# Antibody Fv designs against TonB from Prevotella histicola

Target, the energy transducer TonB: MPSYRGGYTTFLHDFSTNFQYSNQIDNNIQTNIVVQYVINKKGRLVGARIFNKEDKDLSCFDKAVLEALEKVQNWTPGEYHHKKVNVIIKQTIQIDMH

Starting Fv, numbered sequentially along its heavy (H:) and light (L:) chains: VH: EVQLLESGGGLVQPGGSLRLSCAASGITLSSGLKMYWVRQAPGKGLEWIGSIYLNEGSKTYYADSAKGRFTISRDNSKNTLYLQMNSLRAEDTAVYYCARGTSRTPGGLDLWGQGTLVTVSS VL: DIQMTQSPSSLSASVGDRVTITCQASESINSLFLAWYQQKPGKAPKLLIYRASNLESGVPSRFSGSGSGTDFTLTISSLQPEDFATYYCQQRLIFADSPVTFGGGTKVEIK

In silico complex, binder last:
Amino acid sequence: MPSYRGGYTTFLHDFSTNFQYSNQIDNNIQTNIVVQYVINKKGRLVGARIFNKEDKDLSCFDKAVLEALEKVQNWTPGEYHHKKVNVIIKQTIQIDMH
Amino acid sequence: EVQLLESGGGLVQPGGSLRLSCAASGITLSSGLKMYWVRQAPGKGLEWIGSIYLNEGSKTYYADSAKGRFTISRDNSKNTLYLQMNSLRAEDTAVYYCARGTSRTPGGLDLWGQGTLVTVSS
Amino acid sequence: DIQMTQSPSSLSASVGDRVTITCQASESINSLFLAWYQQKPGKAPKLLIYRASNLESGVPSRFSGSGSGTDFTLTISSLQPEDFATYYCQQRLIFADSPVTFGGGTKVEIK
Repeated sequence: MPSYRGGYTTFLHDFSTNFQYSNQIDNNIQTNIVVQYVINKKGRLVGARIFNKEDKDLSCFDKAVLEALEKVQNWTPGEYHHKKVNVIIKQTIQIDMH
Repeated sequence: EVQLLESGGGLVQPGGSLRLSCAASGITLSSGLKMYWVRQAPGKGLEWIGSIYLNEGSKTYYADSAKGRFTISRDNSKNTLYLQMNSLRAEDTAVYYCARGTSRTPGGLDLWGQGTLVTVSS
Repeated sequence: DIQMTQSPSSLSASVGDRVTITCQASESINSLFLAWYQQKPGKAPKLLIYRASNLESGVPSRFSGSGSGTDFTLTISSLQPEDFATYYCQQRLIFADSPVTFGGGTKVEIK
């Protein structure tokens, strides 16, 4: 599995500090957002998307989540049989704007 | 007028239990609000104790000092939030506030009750 | 665990003085979730500033907030008699389970 430099807690902290969202969050947002992305064999986060959602259907909140993910790049690649590989990650993030 | 009113404070011995109430008026405790319990020991600063997000599942969150001992709940029919405190210790002596969080003021608590005093003393 | 170090812990000032209170986070934080409160003796805290720099409704314009990263400031441009109180900063990260932490407070007293 790929690892984030400093561990998962550091990943969450970096994601939080890179998250930017304006006043469109006035409407009681607490969201379980399922994100999917690839950590490629060079350790880059690429292809971030909202699971089961087309680009045309992305909300402003969805876009803010993806933009924050794209800024969080301190990954090491995953290995399989001692070779660096591309790995798909799917995870739920619970964001609360209250 | 929108108001929160805490009650149920008092004197309790170490190891005892107490349930605080936070009655809301002028607002309905409904889906999408997040309510907070914050305490303040005499002469000291503010300490977050826990929160409840008032969705269908009413997810709760606790500070380490409260985990395993304190439980936040609500009764929609009474428009009231509760803090059940068990295994009380002297360091739990404080004024306890309930407060409202909204997405308009992210992370900011824009409405506070007057507080209720809990004294834990043998 | 992010800690908020507030300074000074207390200060004495006269009506009309400019007062500056600082809050320093142990790690870089998101200013979106940085708030300031005023608390008078025997009263609940009152929200003054949210998002590091936005004034809450009804708060006089002599109050202002600024900062980003680790360093945040509350400024009272011309202190008034009703401003003698204790001031607290507060932060959390964006997640539902993020701990909420307050600074230790700054007591502003009449000189």

All structures and changes in binding described here were predicted, not measured.

## The target's C-terminal loop and helix

Design 1 carried H:S31L+H:Y36F+H:S103L+L:S28V. H:Y36 had hydrogen-bonded to the backbone of target H98 (target residues carry no prefix), H:S103 to those of I25, N27 and N28, and L:S28 to H13; H:S31 had no stable partner. The set was predicted to be tolerated, without gain, so the starting Fv remained the baseline. Both heavy-chain hydroxyls were gone, but H:L103 lay against I25, D26, M97 and H98, and L:V28 reached T17, perhaps trading polar bonds for packing.

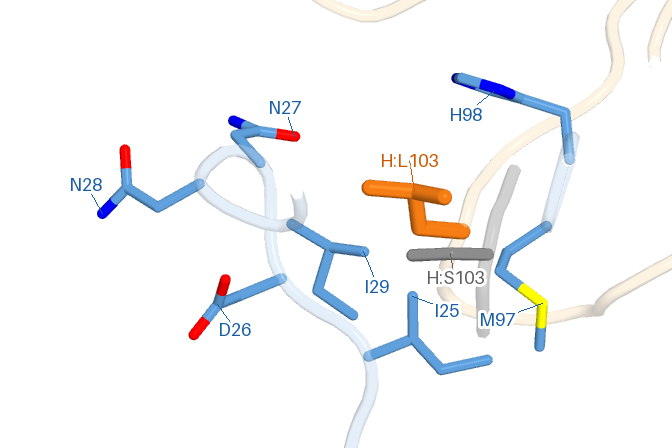
H:S103L near I25, N28, M97 and H98, with the old side chain gray, the new one orange and target residues blue. Only one of the repeated predictions is pictured each time, with dashes for its possible hydrogen bonds; the text counts only contacts that most of the models share.

Design 2, H:K34N+L:I29L+L:F33W+L:F95G, replaced a salt bridge to D96, a faint touch on T17, and aromatic rings against M97 and against L12, F15, S16 and I93. It was a far poorer predicted binder. No reliable complex emerged; losing both a charge pair and a large hydrophobic contact plausibly contributed.

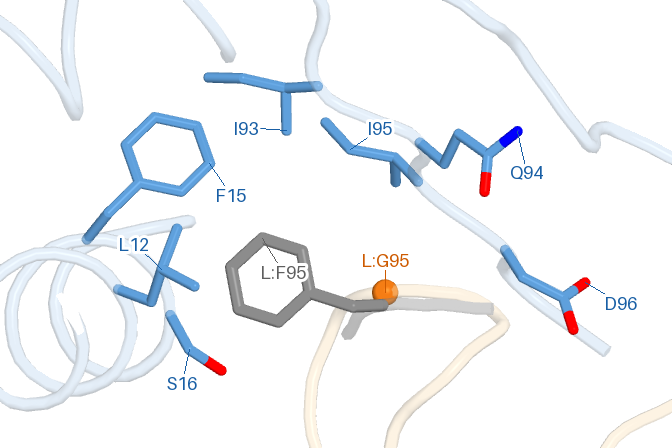
L:F95G overlaid on the baseline near L12, F15 and I93.

Design 3, H:K34R+H:P106M+L:S28H+L:N30M, altered the partners of D96, M97, H13 and the S16 and F19 backbone, respectively. This was predicted to be severely damaging, leaving the binding mode uncertain. Arginine kept the charge, but methionine could not reproduce the amide hydrogen bonds of L:N30, one possible cause.

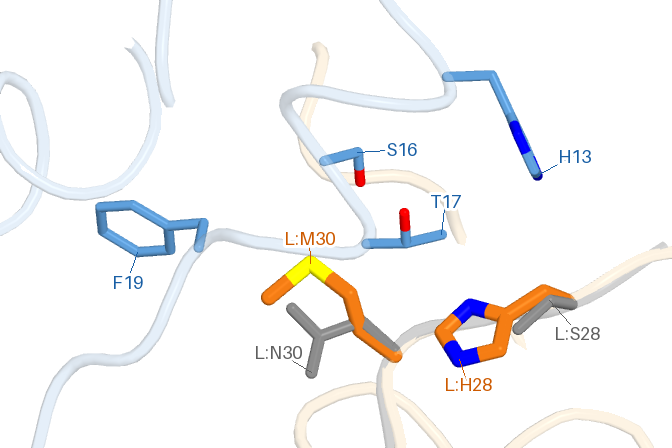
L:N30M+L:S28H overlaid on the baseline near H13, S16 and F19.

## CDR-L3 and the helix face

In design 4, L:L93W+L:I94V, the original leucine had rested on H13 and S16, and the isoleucine on F15, S16, F19 and I95. The pair was predicted to be advantageous and became the baseline. Valine preserved those contacts and the backbone bonds to S16 and D96, while tryptophan extended to T9 and L12. The broad indole probably helped by covering more helix.

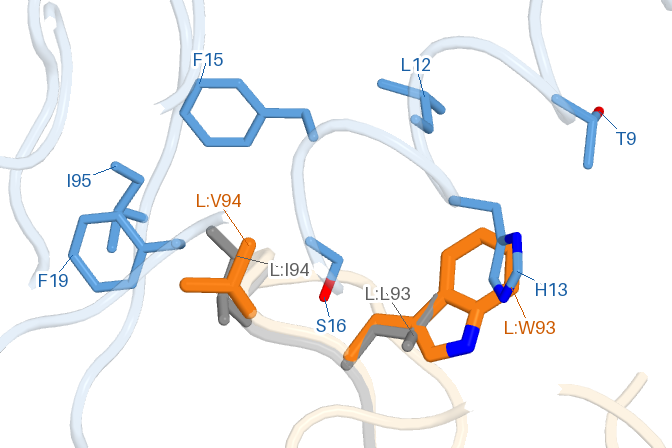
L:I94V+L:L93W against T9, L12, F15 and F19.

Design 5, H:G32R+H:T102G+L:W93D+L:V94F, changed both helix-facing residues again, along with two that grazed H98. Predicted binding fell sharply, and no dependable pose was found. Aspartate likely suited the surface at L12 poorly, and phenylalanine may have crowded F15 and F19.

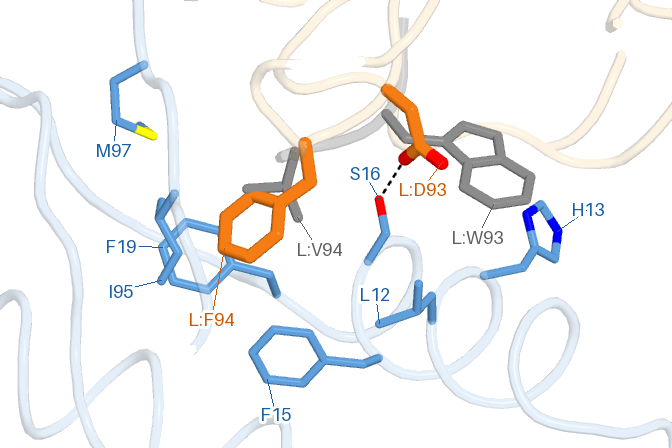
L:V94F+L:W93D near L12, F15 and F19.

Design 6, H:K59E+L:W93L, replaced an unengaged CDR-H2 lysine and the tryptophan spanning T9 to S16. It was a poorer predicted binder. H:E59 hydrogen-bonded to Q94, but leucine lost T9 and L12, supporting the value of the indole without isolating it.

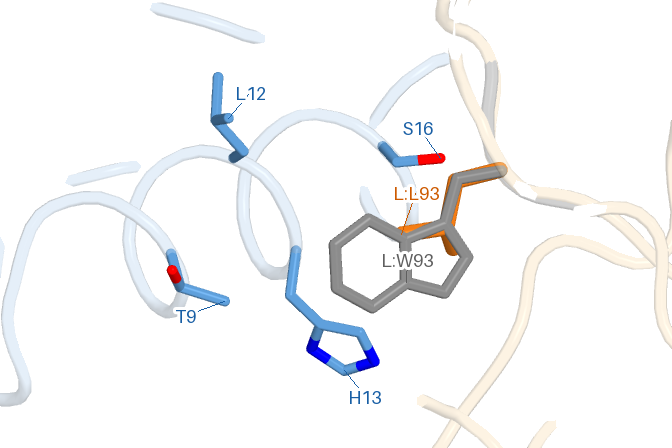
L:W93L beside T9, L12, H13 and S16.

## CDR-H3 and CDR-L1 around M97 and H98

Design 7 combined H:S103N+H:G107V+L:N30Y+L:R92K. The serine had contacted I25 and M97, the glycine had skimmed M97 and H98, and the asparagine had bonded to S16 and F19. L:R92 had formed a salt bridge with D96 and bonded to the D96 and H98 backbone. The combination was predicted to be very damaging and yielded no trustworthy structure. Lysine may have been unable to sustain the guanidinium's network.

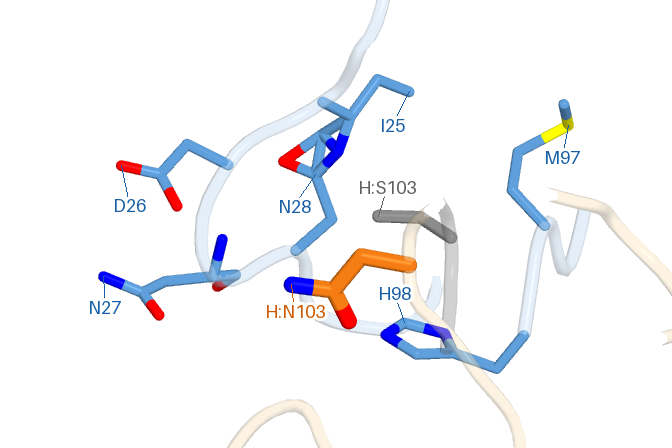
H:S103N overlaid on the baseline near I25, N28 and M97.

Design 8, H:T102Y+L:I29P, involved only light contacts, with M97 and H98 and with T17. The result was a much poorer predicted binder with no settled pose. Those contacts do not explain the loss; tyrosine's bulk or proline's rigidity may have distorted a loop.

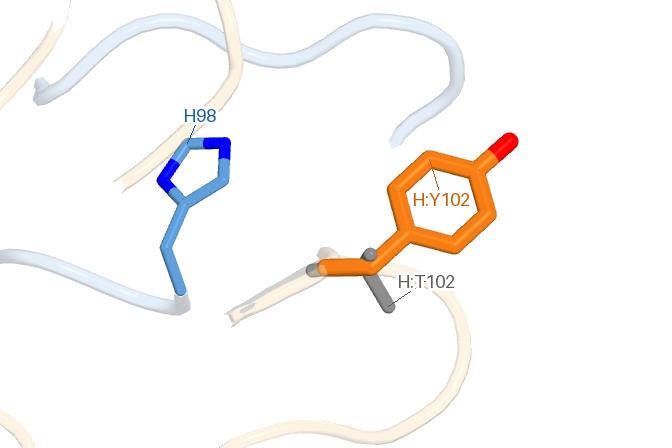
H:T102Y overlaid on the baseline near H98.

Design 9, H:K34G+H:G101S+L:N30V+L:R51K, replaced the lysine paired with D96, the asparagine bonded to S16 and F19, and residues brushing H98 and S22. Heavy damage to binding was predicted, and the complex could not be placed reliably. Removing two polar anchors at once was a likely cause.

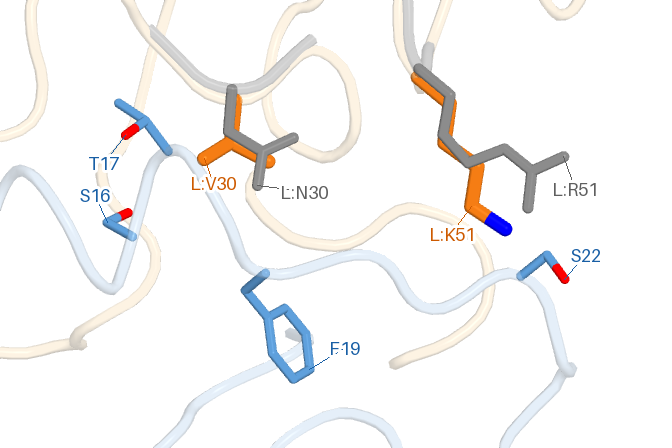
L:N30V+L:R51K overlaid on the baseline near S16, F19 and S22.

In design 10, H:Y53I+H:G107A+L:S28H+L:N30W, the heavy-chain residues had lain against or near H98, and the light-chain pair had hydrogen-bonded to H13, S16 and F19. This was a far poorer predicted binder, its orientation unresolved. As with every L:N30 substitution, the lost amide was a suspect, though other mutations clouded the picture.

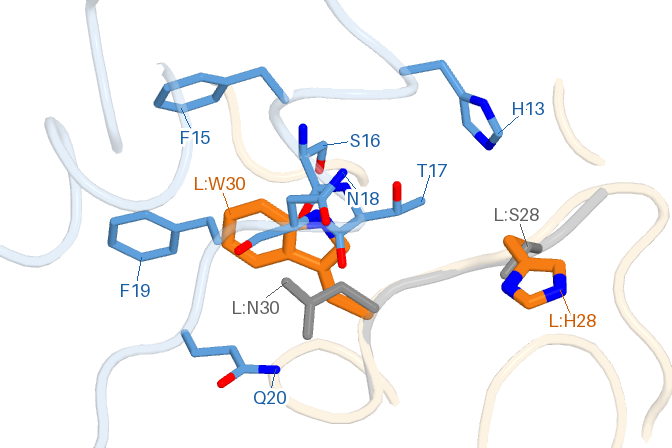
L:N30W+L:S28H overlaid on the baseline near H13, S16 and F19.

## The rim near Q24 and N28

Design 11, H:Y53L+L:R51K, exchanged a CDR-H2 tyrosine resting on H98 and a CDR-L2 arginine just reaching S22. Predicted to be advantageous, it took over as the baseline. Leucine met both Q30 and H98, lysine grazed Q24, and H:S103 gained a bond to the D26 backbone. A smaller side chain at H:53 may have let the target's loop settle closer.

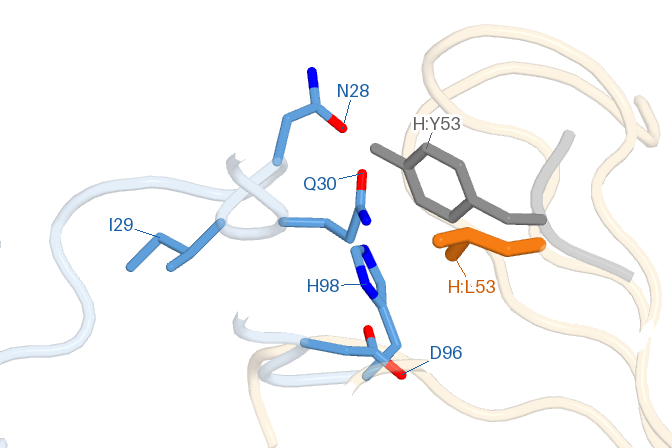
H:Y53L among N28, Q30 and H98.

Design 12, H:G107E+L:Y50Q, changed a glycine close to M97 and H98 and a framework tyrosine at the edge of Q24. The pair was predicted to be strongly damaging, with no credible docking. Valine, alanine and now glutamate at H:107 had all accompanied large losses, suggesting little room there.

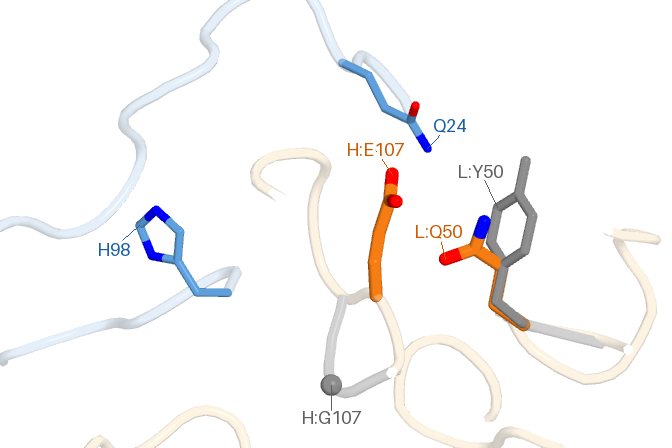
H:G107E+L:Y50Q overlaid on the baseline near Q24 and H98.

Design 13 introduced H:G32D+H:S58G+H:T102V+L:L32G. H:G32 had made a backbone bond with N28, H:S58 had no lasting contact, H:T102 had skimmed M97 and H98, and L:L32 had leaned on F19 and M97. A better predicted binder resulted, and all four mutations entered the baseline. H:D32 lay against N28 and H:V102 stayed peripheral, while L:G32 lost its contacts and H:L53 eased off H98. These contacts do not account for the gain.

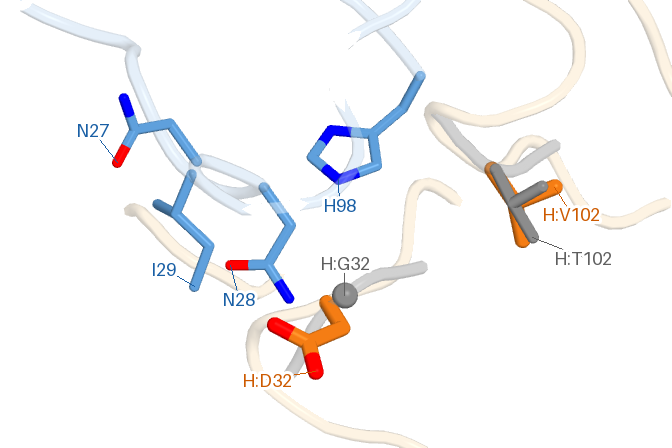
H:G32D+H:T102V near N28 and H98.

## The hydrophobic patches at F15, F19 and M97

Design 14, H:S103T+L:V94P, altered a serine against M97 and the valine that touched F15, S16 and F19. It was predicted to be damaging. Threonine added contact with H98, but proline lost F15 and the bond to S16, probably because it lacks a backbone NH. L:W93 also slipped off T9.

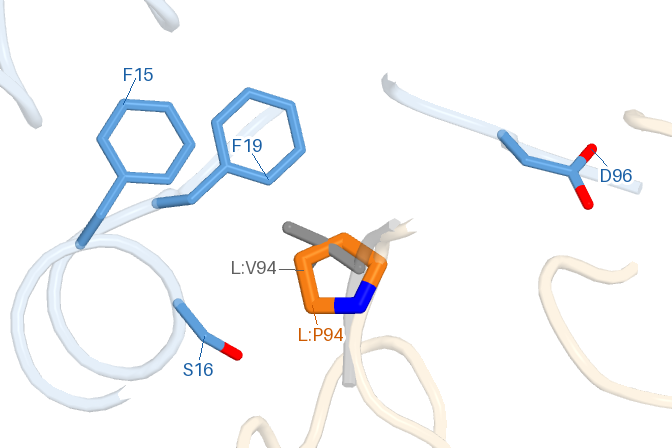
L:V94P beside F15, S16, F19 and D96.

In design 15, H:S103V+L:F33P, both original residues had contacted M97. This pair made a much poorer predicted binder. Valine shifted to H98, proline still touched M97, and L:W93 lost T9. Removing the aromatic ring may have loosened the fit around the methionine.

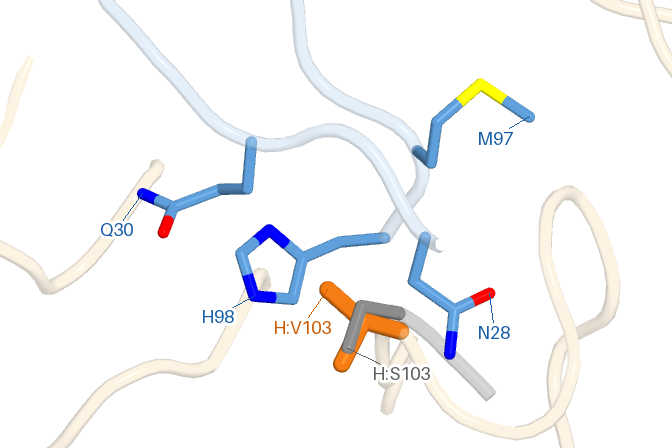
H:S103V near M97 and H98, with the baseline overlaid on the new pose.

Design 16 was H:Y36M+H:L53R+H:V102S+L:V94A. The tyrosine had bonded to the H98 backbone, H:L53 and H:V102 had made only glancing contacts, and L:V94 had sat against F15 and F19. Substantial damage was predicted. H:R53 formed a salt bridge with D96, but methionine lost the H98 bond and alanine reached neither phenylalanine. Since design 1 had tolerated losing that bond, the lost packing seemed the likelier cause.

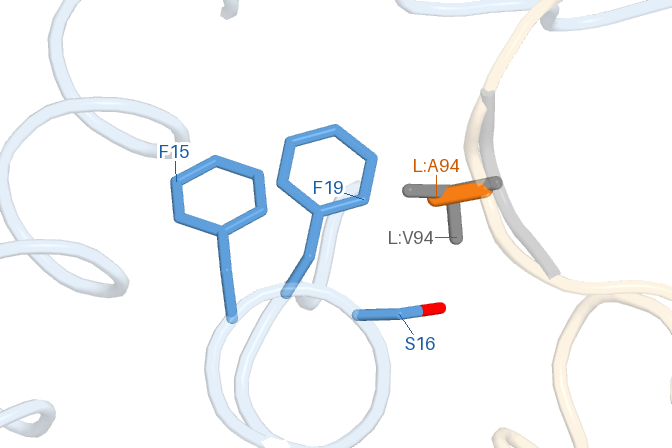
L:V94A beside F15, S16 and F19.

Design 17, H:S31R+H:L53W+H:K59G+L:F95L, changed three heavy-chain residues with little or no contact, plus the ring against L12, F15, S16 and I93. It was a far poorer predicted binder and gave no convincing complex. Like glycine earlier, leucine may have underfilled the L:95 site, although tryptophan at H:53 could also have clashed.

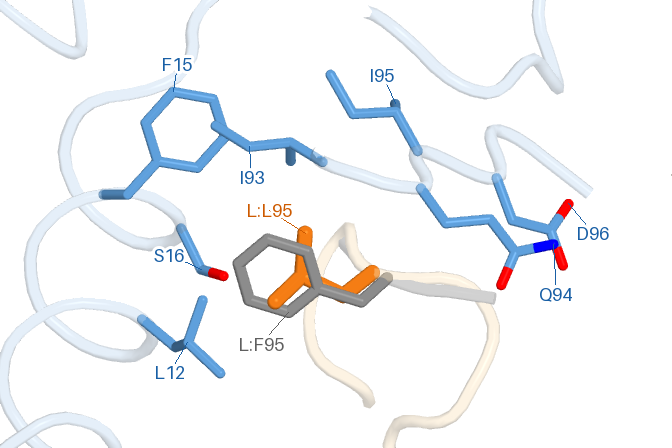
L:F95L near L12, F15 and I93.

## The assembled interface

Design 13 was the best overall, a far better predicted binder than the starting Fv, with a confidently modelled interface. It carried H:G32D+H:Y53L+H:S58G+H:T102V+L:L32G+L:R51K+L:L93W+L:I94V.

Its sequence: VH: EVQLLESGGGLVQPGGSLRLSCAASGITLSSDLKMYWVRQAPGKGLEWIGSILLNEGGKTYYADSAKGRFTISRDNSKNTLYLQMNSLRAEDTAVYYCARGVSRTPGGLDLWGQGTLVTVSS VL: DIQMTQSPSSLSASVGDRVTITCQASESINSGFLAWYQQKPGKAPKLLIYKASNLESGVPSRFSGSGSGTDFTLTISSLQPEDFATYYCQQRWVFADSPVTFGGGTKVEIK

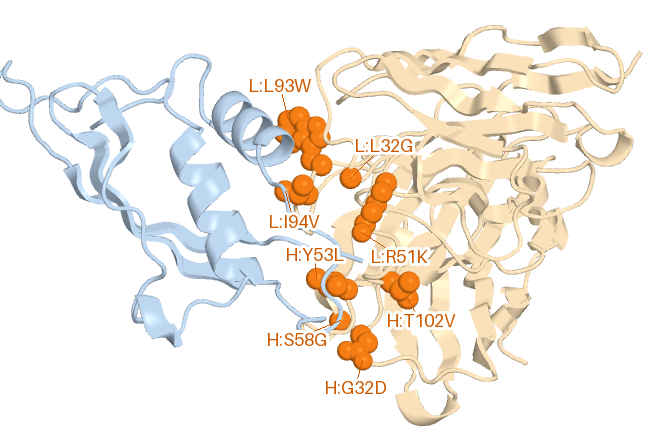
The final complex, with TonB pale blue, the Fv pale orange and mutated side chains as orange spheres.

## What TonB wants from a binder

The predictions favored hydrophobic coverage of the target helix by CDR-L3: tryptophan at L:93 across T9, L12 and H13, a branched aliphatic residue at L:94 against F15 and F19, and phenylalanine at L:95 beside L12, F15 and I93. This loop also made backbone bonds with S16, Q94 and D96.

At the target's C-terminal end, they favored keeping H:K34 and L:R92 paired with D96, and L:F33 and H:P106 against M97. They also favored the amide of L:N30 for the S16 and F19 backbone, and glycine at H:107. The heavy-chain rim accepted more change, including leucine at H:53 and aspartate at H:32.

The predictions argued against shrinking the CDR-L3 hydrophobic side chains below these sizes, removing the polar anchors, or placing proline at L:29, L:33 or L:94. Every mutation was tested alongside others, so these preferences remain inferences.